The target is a DUF3194 domain-containing protein from a Thermoprotei archaeon, and the sequence used may represent a single domain of it. Its binding site comprises the exposed edge of a β-sheet, a neighbouring helix, and flanking segments that include a loop and both ends of the chain.

Target sequence: MGARRLARVSGLPREKLVELSSWLAEKIEELVERRWGGRVELVEVRVDISDEWPHVVEAEVNVRLKHPRRGAGDELDRILEEAFKEFMRKASEEGLRPVG

Starting minibinder, 79 residues: NRFAFAERPGALRAVRVNDDGTVTVSLVFLMASDAPADSVPARPDKEYERRADGSIVIELELEADGETRRATYVLPPPQ

Every structure and outcome described here comes from computation, not from measurement. Each mutant is compared with the parent, meaning the best design so far. Replacements are always in the binder, and residues of the target are identified as such.

## Mutant 1: Ala32 and Val40

Variant p.Ala32Asn + p.Val40Ala is predicted to lower affinity and is set aside. Asn32 keeps the main-chain hydrogen bond to target Arg97 but loses alanine's fit against target Trp53 and Pro54. Ala40 gives up valine's contacts with target Leu6 through Val9, and the binder shifts. Lost nonpolar contact at either position could be responsible.

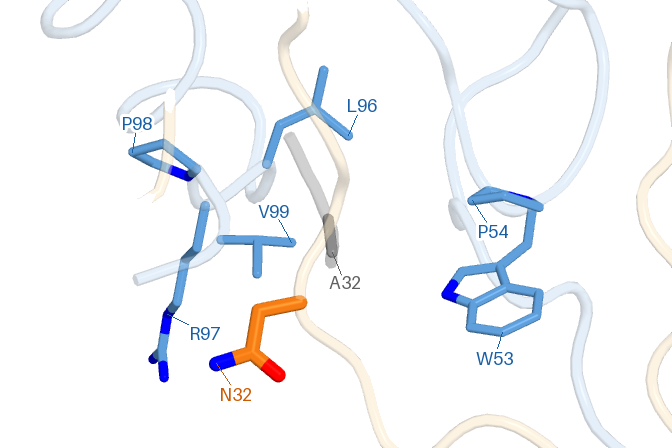
The p.Ala32Asn site, with the old side chain gray, the new one orange, and target residues including Trp53, Pro54 and Arg97 blue. These views use one predicted model apiece and draw its polar contacts as dashes; the text follows the consensus of the predictions, so the two can differ.

## Mutant 2: Ala32, Pro44 and Leu75

Calculations indicate that p.Ala32Val + p.Pro44Leu + p.Leu75Phe disfavors complex formation, so the parent stays. Val32 and Leu44 both reach target Val99, but Val32 leaves target Pro54, and Phe75 loses leucine's hold on target Trp53, Pro54 and Val99. The binder again moves, suggesting that this corner accommodates the combined bulk poorly.

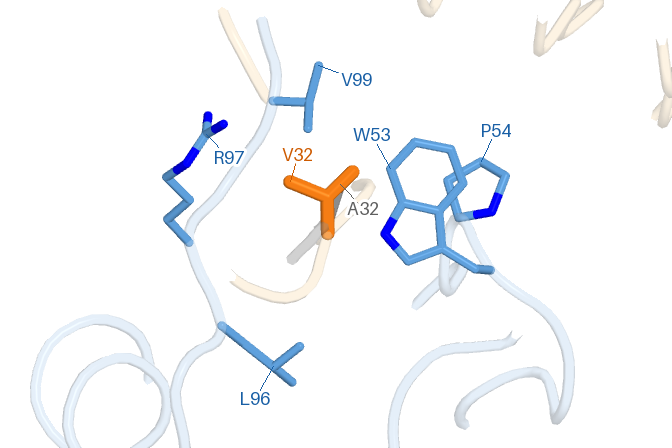
The p.Ala32Val site beside target Trp53, Pro54, Arg97 and Val99.

## Mutant 3: Val25, Phe29 and Met31

For p.Val25Phe + p.Phe29Trp + p.Met31Ser, predicted binding is far lower, and the binder cannot be placed reliably. In the parent, which is kept, all three residues lie on the strand that pairs with the target's sheet. Val25 meets target Leu76 and Leu80, while Phe29 and Met31 share a hydrophobic surface around target Val57 and Phe87. Enlarging two side chains while making the third small and polar probably spoils this fit.

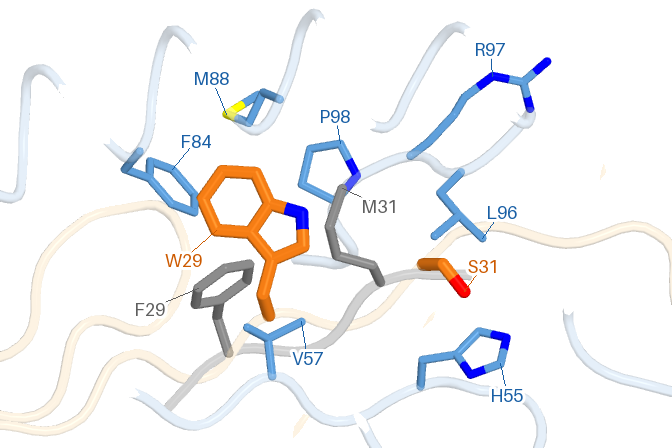
Replacements p.Met31Ser + p.Phe29Trp, superimposed on the parent's pose, near target Val57, Phe84, Met88 and Leu96.

## Mutant 4: Ser39 and Val40

The p.Ser39Glu + p.Val40Leu variant shows essentially unchanged predicted binding and is not adopted. Position 39, on a short binder strand, remains marginal to the interface. Leu40 loses valine's contacts, including backbone bonds to target Ala7 and Val9, but settles against target Trp53, which may compensate.

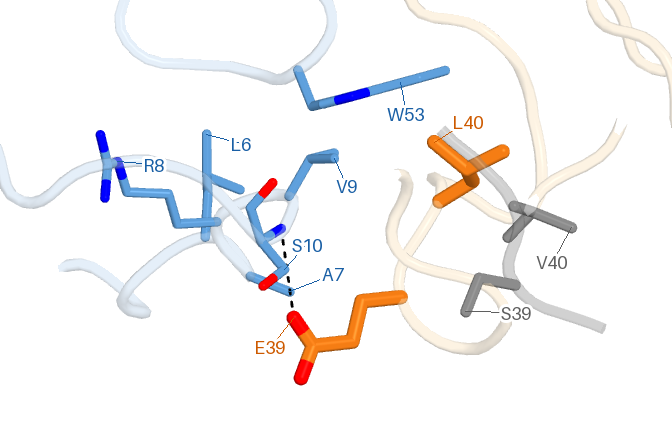
Replacements p.Val40Leu + p.Ser39Glu with target Leu6 through Ser10 and Trp53.

## Mutant 5: Ala42 and Tyr73

Variant p.Ala42Asp + p.Tyr73Arg is predicted to preserve affinity, leaving the parent in place. Loop position 42 only grazes the target before and after. Arg73 loses tyrosine's contact with target Val99, which therefore appears dispensable.

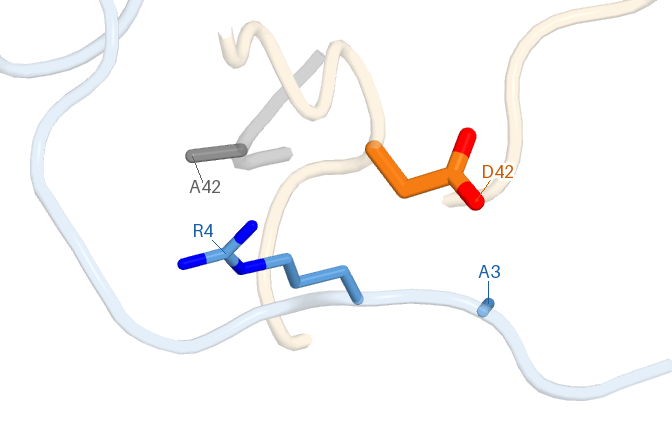
The p.Ala42Asp site near target Ala3 and Arg4, with the parent superimposed on the new pose.

## Mutant 6: Arg13, Phe29 and Tyr73

Calculations indicate that p.Arg13Pro + p.Phe29Ser + p.Tyr73Met strongly disfavors complex formation. No dependable binding geometry emerges, and the mutant is dropped. Proline cannot form arginine's salt bridge to target Asp77 and suits a strand poorly. Serine lacks the ring that lies against target Val57, Phe84 and Phe87. Either seems a likelier cause than the change at position 73, although none is tested alone.

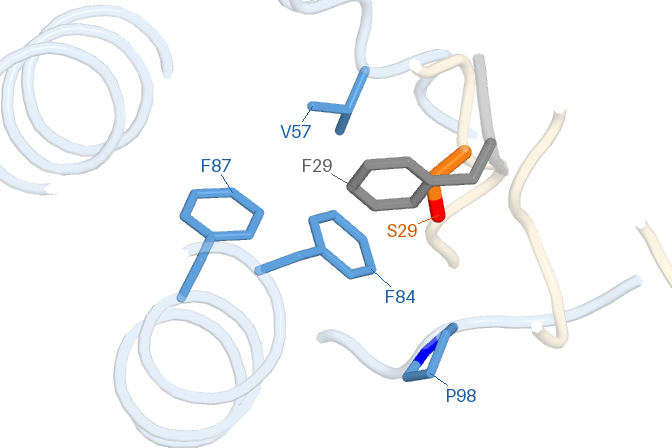
The p.Phe29Ser site with target Val57, Phe84, Phe87 and Pro98.

## Mutant 7: Leu27, Ile58 and Tyr73

For p.Leu27Val + p.Ile58Val + p.Tyr73Trp, modelled binding is steady, and the parent remains. On the pairing strand, Val27 keeps the backbone bond to target Ala59 and adds contact with target Phe84. Val58 largely withdraws from target Pro54, and Trp73 misses target Val99. The gain and losses may cancel, or each may be small.

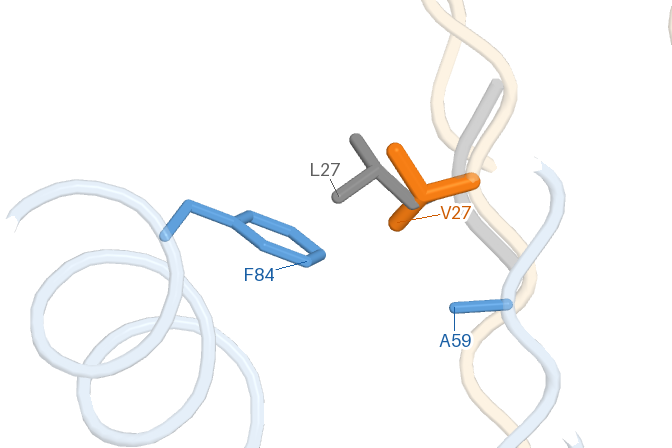
The p.Leu27Val site beside target Ala59 and Phe84.

## Mutant 8: Lys46

The p.Lys46Arg variant shows much the same computed binding and is not taken up. Arginine extends from a binder loop to target Val56, whereas lysine has no lasting partner. Alone, this added contact appears to count for little.

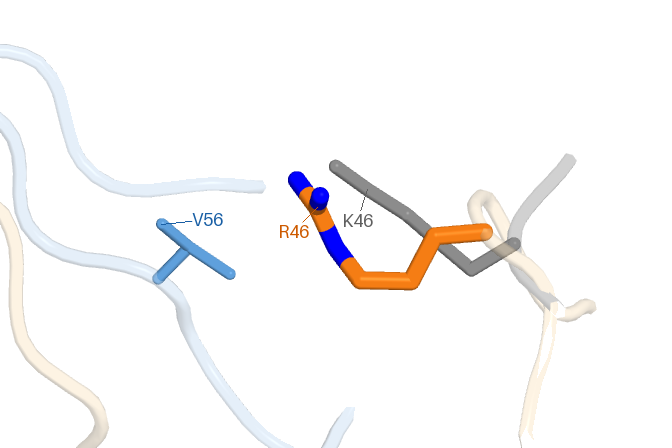
The p.Lys46Arg site with target Val56.

## Mutant 9: Ile56

Variant p.Ile56Val is modelled as affinity-preserving, and the parent is unchanged. Trimming a methyl group from this strand residue removes its contact with target Trp53. Other binder residues also touch that tryptophan, which may explain the tolerance.

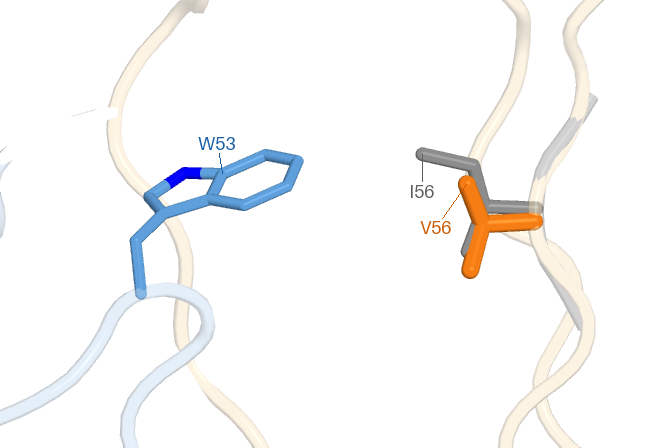
The p.Ile56Val site with target Trp53.

## Mutant 10: Ser39

Calculations indicate that p.Ser39Val is neutral toward complex formation, so serine stays. Valine makes a nonpolar contact with target Val9, which serine merely brushes. However, that same target residue loses its contact with binder Ala35 and its backbone bond to binder Val40, suggesting an even exchange.

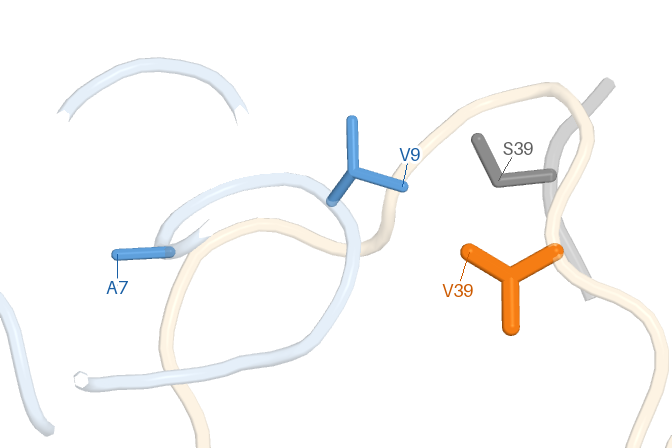
The p.Ser39Val site beside target Ala7 and Val9.

## Mutant 11: Leu27, Lys46 and Leu75

For p.Leu27Val + p.Lys46Arg + p.Leu75Ile, predicted binding is higher, and this mutant becomes the parent. Val27 gains target Phe84, Arg46 gains target Val56, and Ile75 retains leucine's contacts with target Trp53, Pro54 and Val99. Binder Phe29 also reaches target Met88. The first two replacements have already appeared in neutral mutants, so the benefit may come from Ile75 or from small gains adding up.

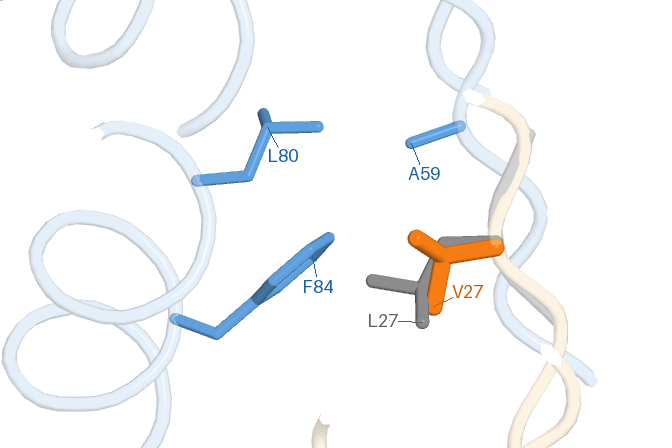
The p.Leu27Val site with target Ala59, Leu80 and Phe84.

## Mutant 12: Arg13 and Ser39

The p.Arg13Asn + p.Ser39Leu variant shows poorer predicted binding and is discarded. Asn13 offers target Asp77 a hydrogen bond in place of a salt bridge. Leu39 finds no stable partner, and nearby binder Asp38 loses its bonds to target Arg4 and Ala7. Weaker charge pairing and a loosened grip on the target's N-terminal segment are both plausible causes.

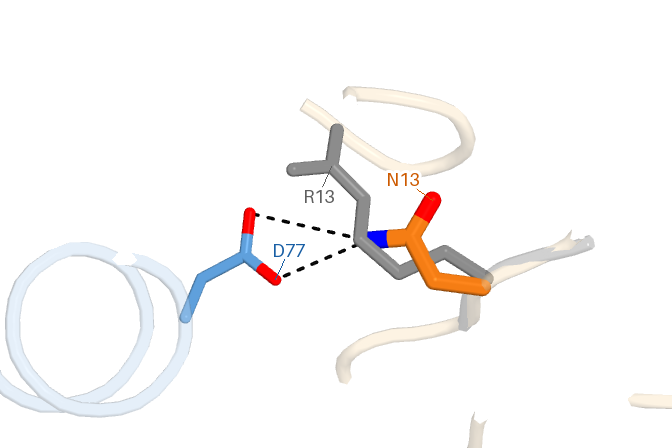
The p.Arg13Asn site with target Asp77.

## Mutant 13: Ser33

Variant p.Ser33Thr is predicted to enhance affinity and is carried forward. In the loop after the pairing strand, threonine keeps a backbone hydrogen bond with target Trp53 and newly touches target Leu12 and Leu96. Its extra methyl group probably suits these nonpolar neighbours. The gain comes even though this model lacks the salt bridge from binder Asp34 to target Arg97.

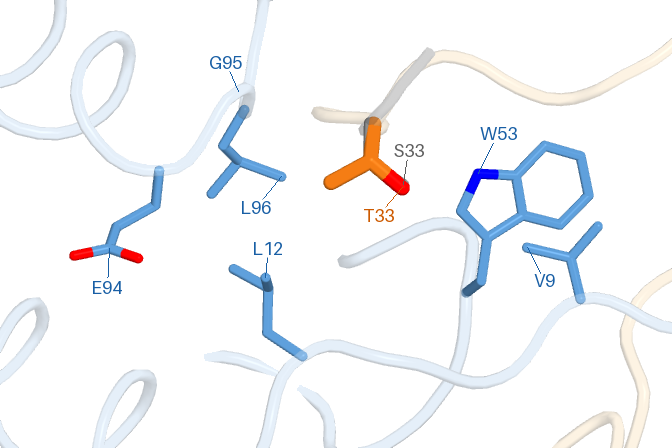
The p.Ser33Thr site among target Leu12, Trp53, Gly95 and Leu96.

## Mutant 14: Asp45 and Arg50

Calculations indicate that p.Asp45Met + p.Arg50His greatly disfavors complex formation, and neither replacement is kept. Loop residue 45 moves from target Glu52 to target Pro54, while strand residue 50 nearly loses target Leu6. Backbone bonds from binder Asp38 and Ala42 to target Ala7 and Val9 also disappear. Release of the target's N-terminal strand may thus outweigh the new contacts.

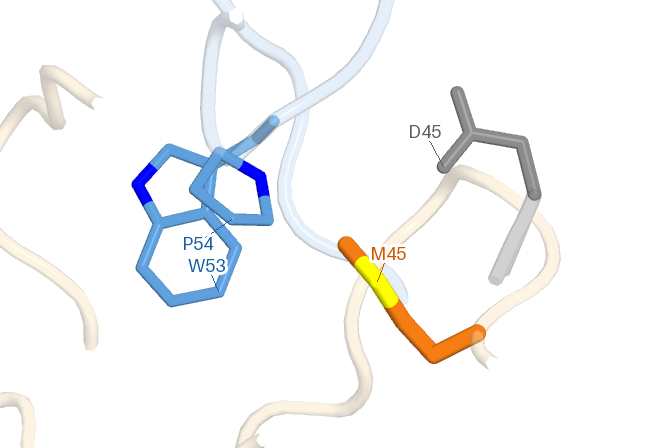
The p.Asp45Met site near target Trp53 and Pro54, with the parent superimposed on the new pose.

## Mutant 15: Pro9 and Ser26

For p.Pro9Gln + p.Ser26Ile, computed binding is higher, and both replacements enter the parent. Ile26 rests against target Glu60, which serine scarcely reaches, and its β-branched shape is well suited to a strand. Loop residue 9 stays peripheral, but adjacent binder Arg8 gains a salt bridge to target Asp77. Either replacement could supply the improvement.

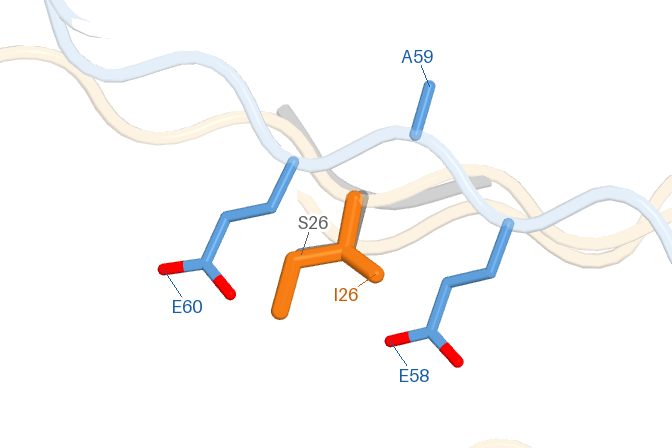
The p.Ser26Ile site opposite target Glu58, Ala59 and Glu60.

## Mutant 16: Arg8 and Leu30

The p.Arg8Thr + p.Leu30Ala variant shows poorer modelled binding and is not retained. Thr8 forfeits the salt bridges to target Asp77 and Glu81. Ala30 keeps its backbone bond and contact with target Val99 but falls short of target Val56. Electrostatic and hydrophobic losses may both contribute.

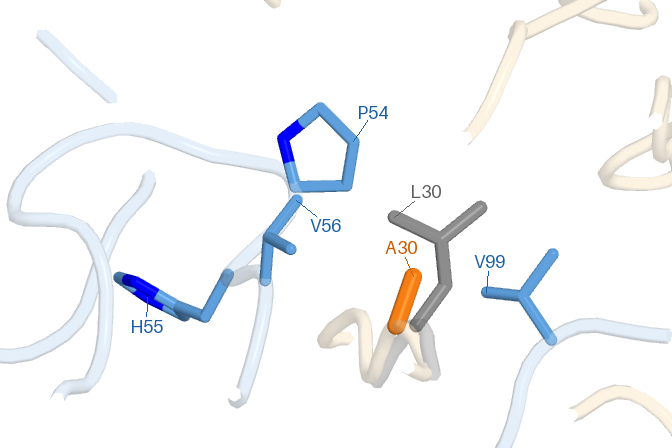
The p.Leu30Ala site with target Pro54, His55, Val56 and Val99.

## Mutant 17: Ala35

Variant p.Ala35Asp is computed to be affinity-lowering, so alanine stays. Its methyl group tucks against target Val9 and Trp53, whereas aspartate holds neither, and binder Thr33 loses its backbone bond to that tryptophan. A carboxylate is costly to strip of water and probably fits this nonpolar niche badly.

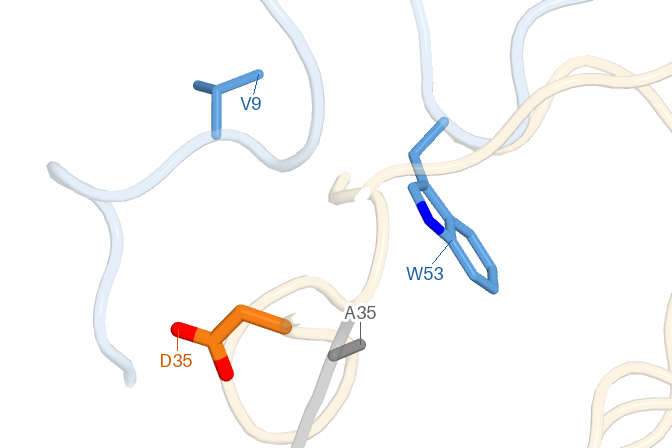
The p.Ala35Asp site beside target Val9 and Trp53.

## Mutant 18: Leu30 and Ala37

Calculations indicate that p.Leu30Val + p.Ala37Ser strongly disfavors complex formation, and the parent stands. Val30 exchanges target Val56 for target Pro54. In the loop, Ser37 loses a faint contact with target Ala7, and binder Asp38 loses its backbone bond to the same residue. These modest changes do not fully explain so large a decline.

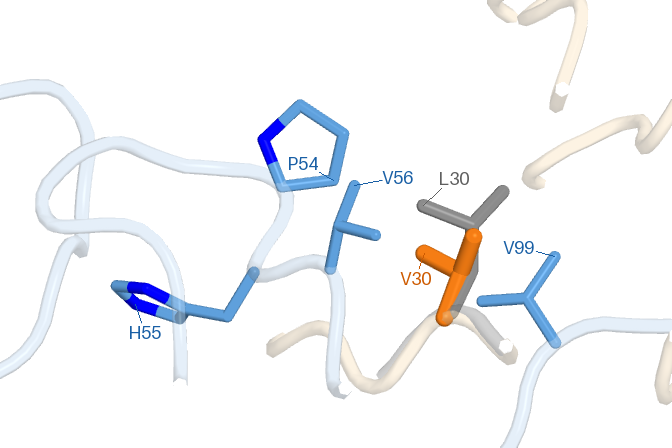
The p.Leu30Val site with target Pro54, His55, Val56 and Val99.

## Mutant 19: Ala35, Ala37 and Leu60

For p.Ala35Asp + p.Ala37Ser + p.Leu60Ile, predicted binding is far lower, and the parent is kept. Asp35 again abandons target Val9 and Trp53, while strand residue 60 loses target Val56. The decline exceeds that of p.Ala35Asp alone, implicating Ser37, Ile60 or both.

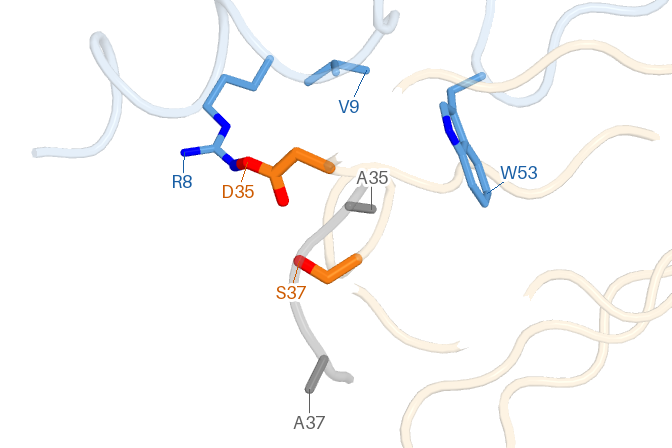
Replacements p.Ala35Asp + p.Ala37Ser near target Arg8, Val9 and Trp53.

## The resulting design

The best design is mutant 15, which carries p.Pro9Gln + p.Ser26Ile + p.Leu27Val + p.Ser33Thr + p.Lys46Arg + p.Leu75Ile. Its predicted binding is far better than that of the starting design, and its interface is modelled with confidence.

Final sequence: NRFAFAERQGALRAVRVNDDGTVTVIVVFLMATDAPADSVPARPDREYERRADGSIVIELELEADGETRRATYVIPPPQ

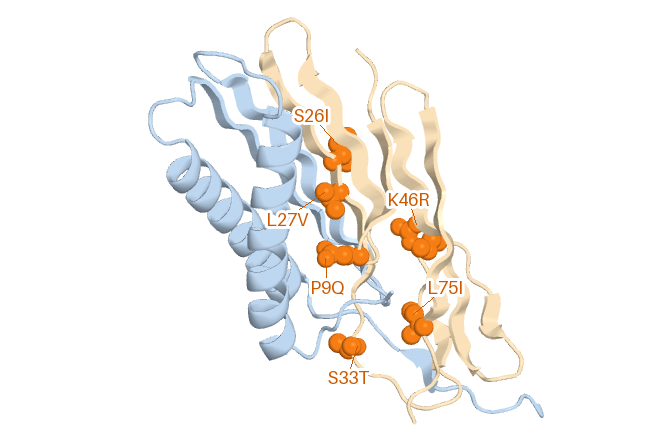
The final complex, with the target pale blue, the binder pale orange, and side chains that differ from the start as orange spheres.

The predictions favor a binder that extends the target's sheet, with binder residues 23 to 31 pairing along target His55 to Val63. Hydrophobic side chains on this strand, Val23, Val25, Val27, Phe29 and Met31, cover the target helix. On the strand's other face, Ile26 meets target Glu60, and Leu30 spans target Val56 and Val99. Binder Arg8 and Arg13 complement the acidic patch formed by target Asp77 and Glu81.

Around target Trp53 and Pro54, the models prefer alanine at binder positions 32 and 35, threonine at 33 and an aliphatic residue at 75. The best design also holds the target's N-terminal strand through backbone bonds from binder residues 38, 40 and 42, while positions 56 and 73 appear more forgiving.

The clearest single replacement to avoid is aspartate at binder position 35. On the less direct evidence of combined replacements, the predictions also discourage serine at 29, 31 or 37, a shorter side chain at 30, larger ones at 32, removal of Arg8 or Arg13, and the pair p.Asp45Met + p.Arg50His.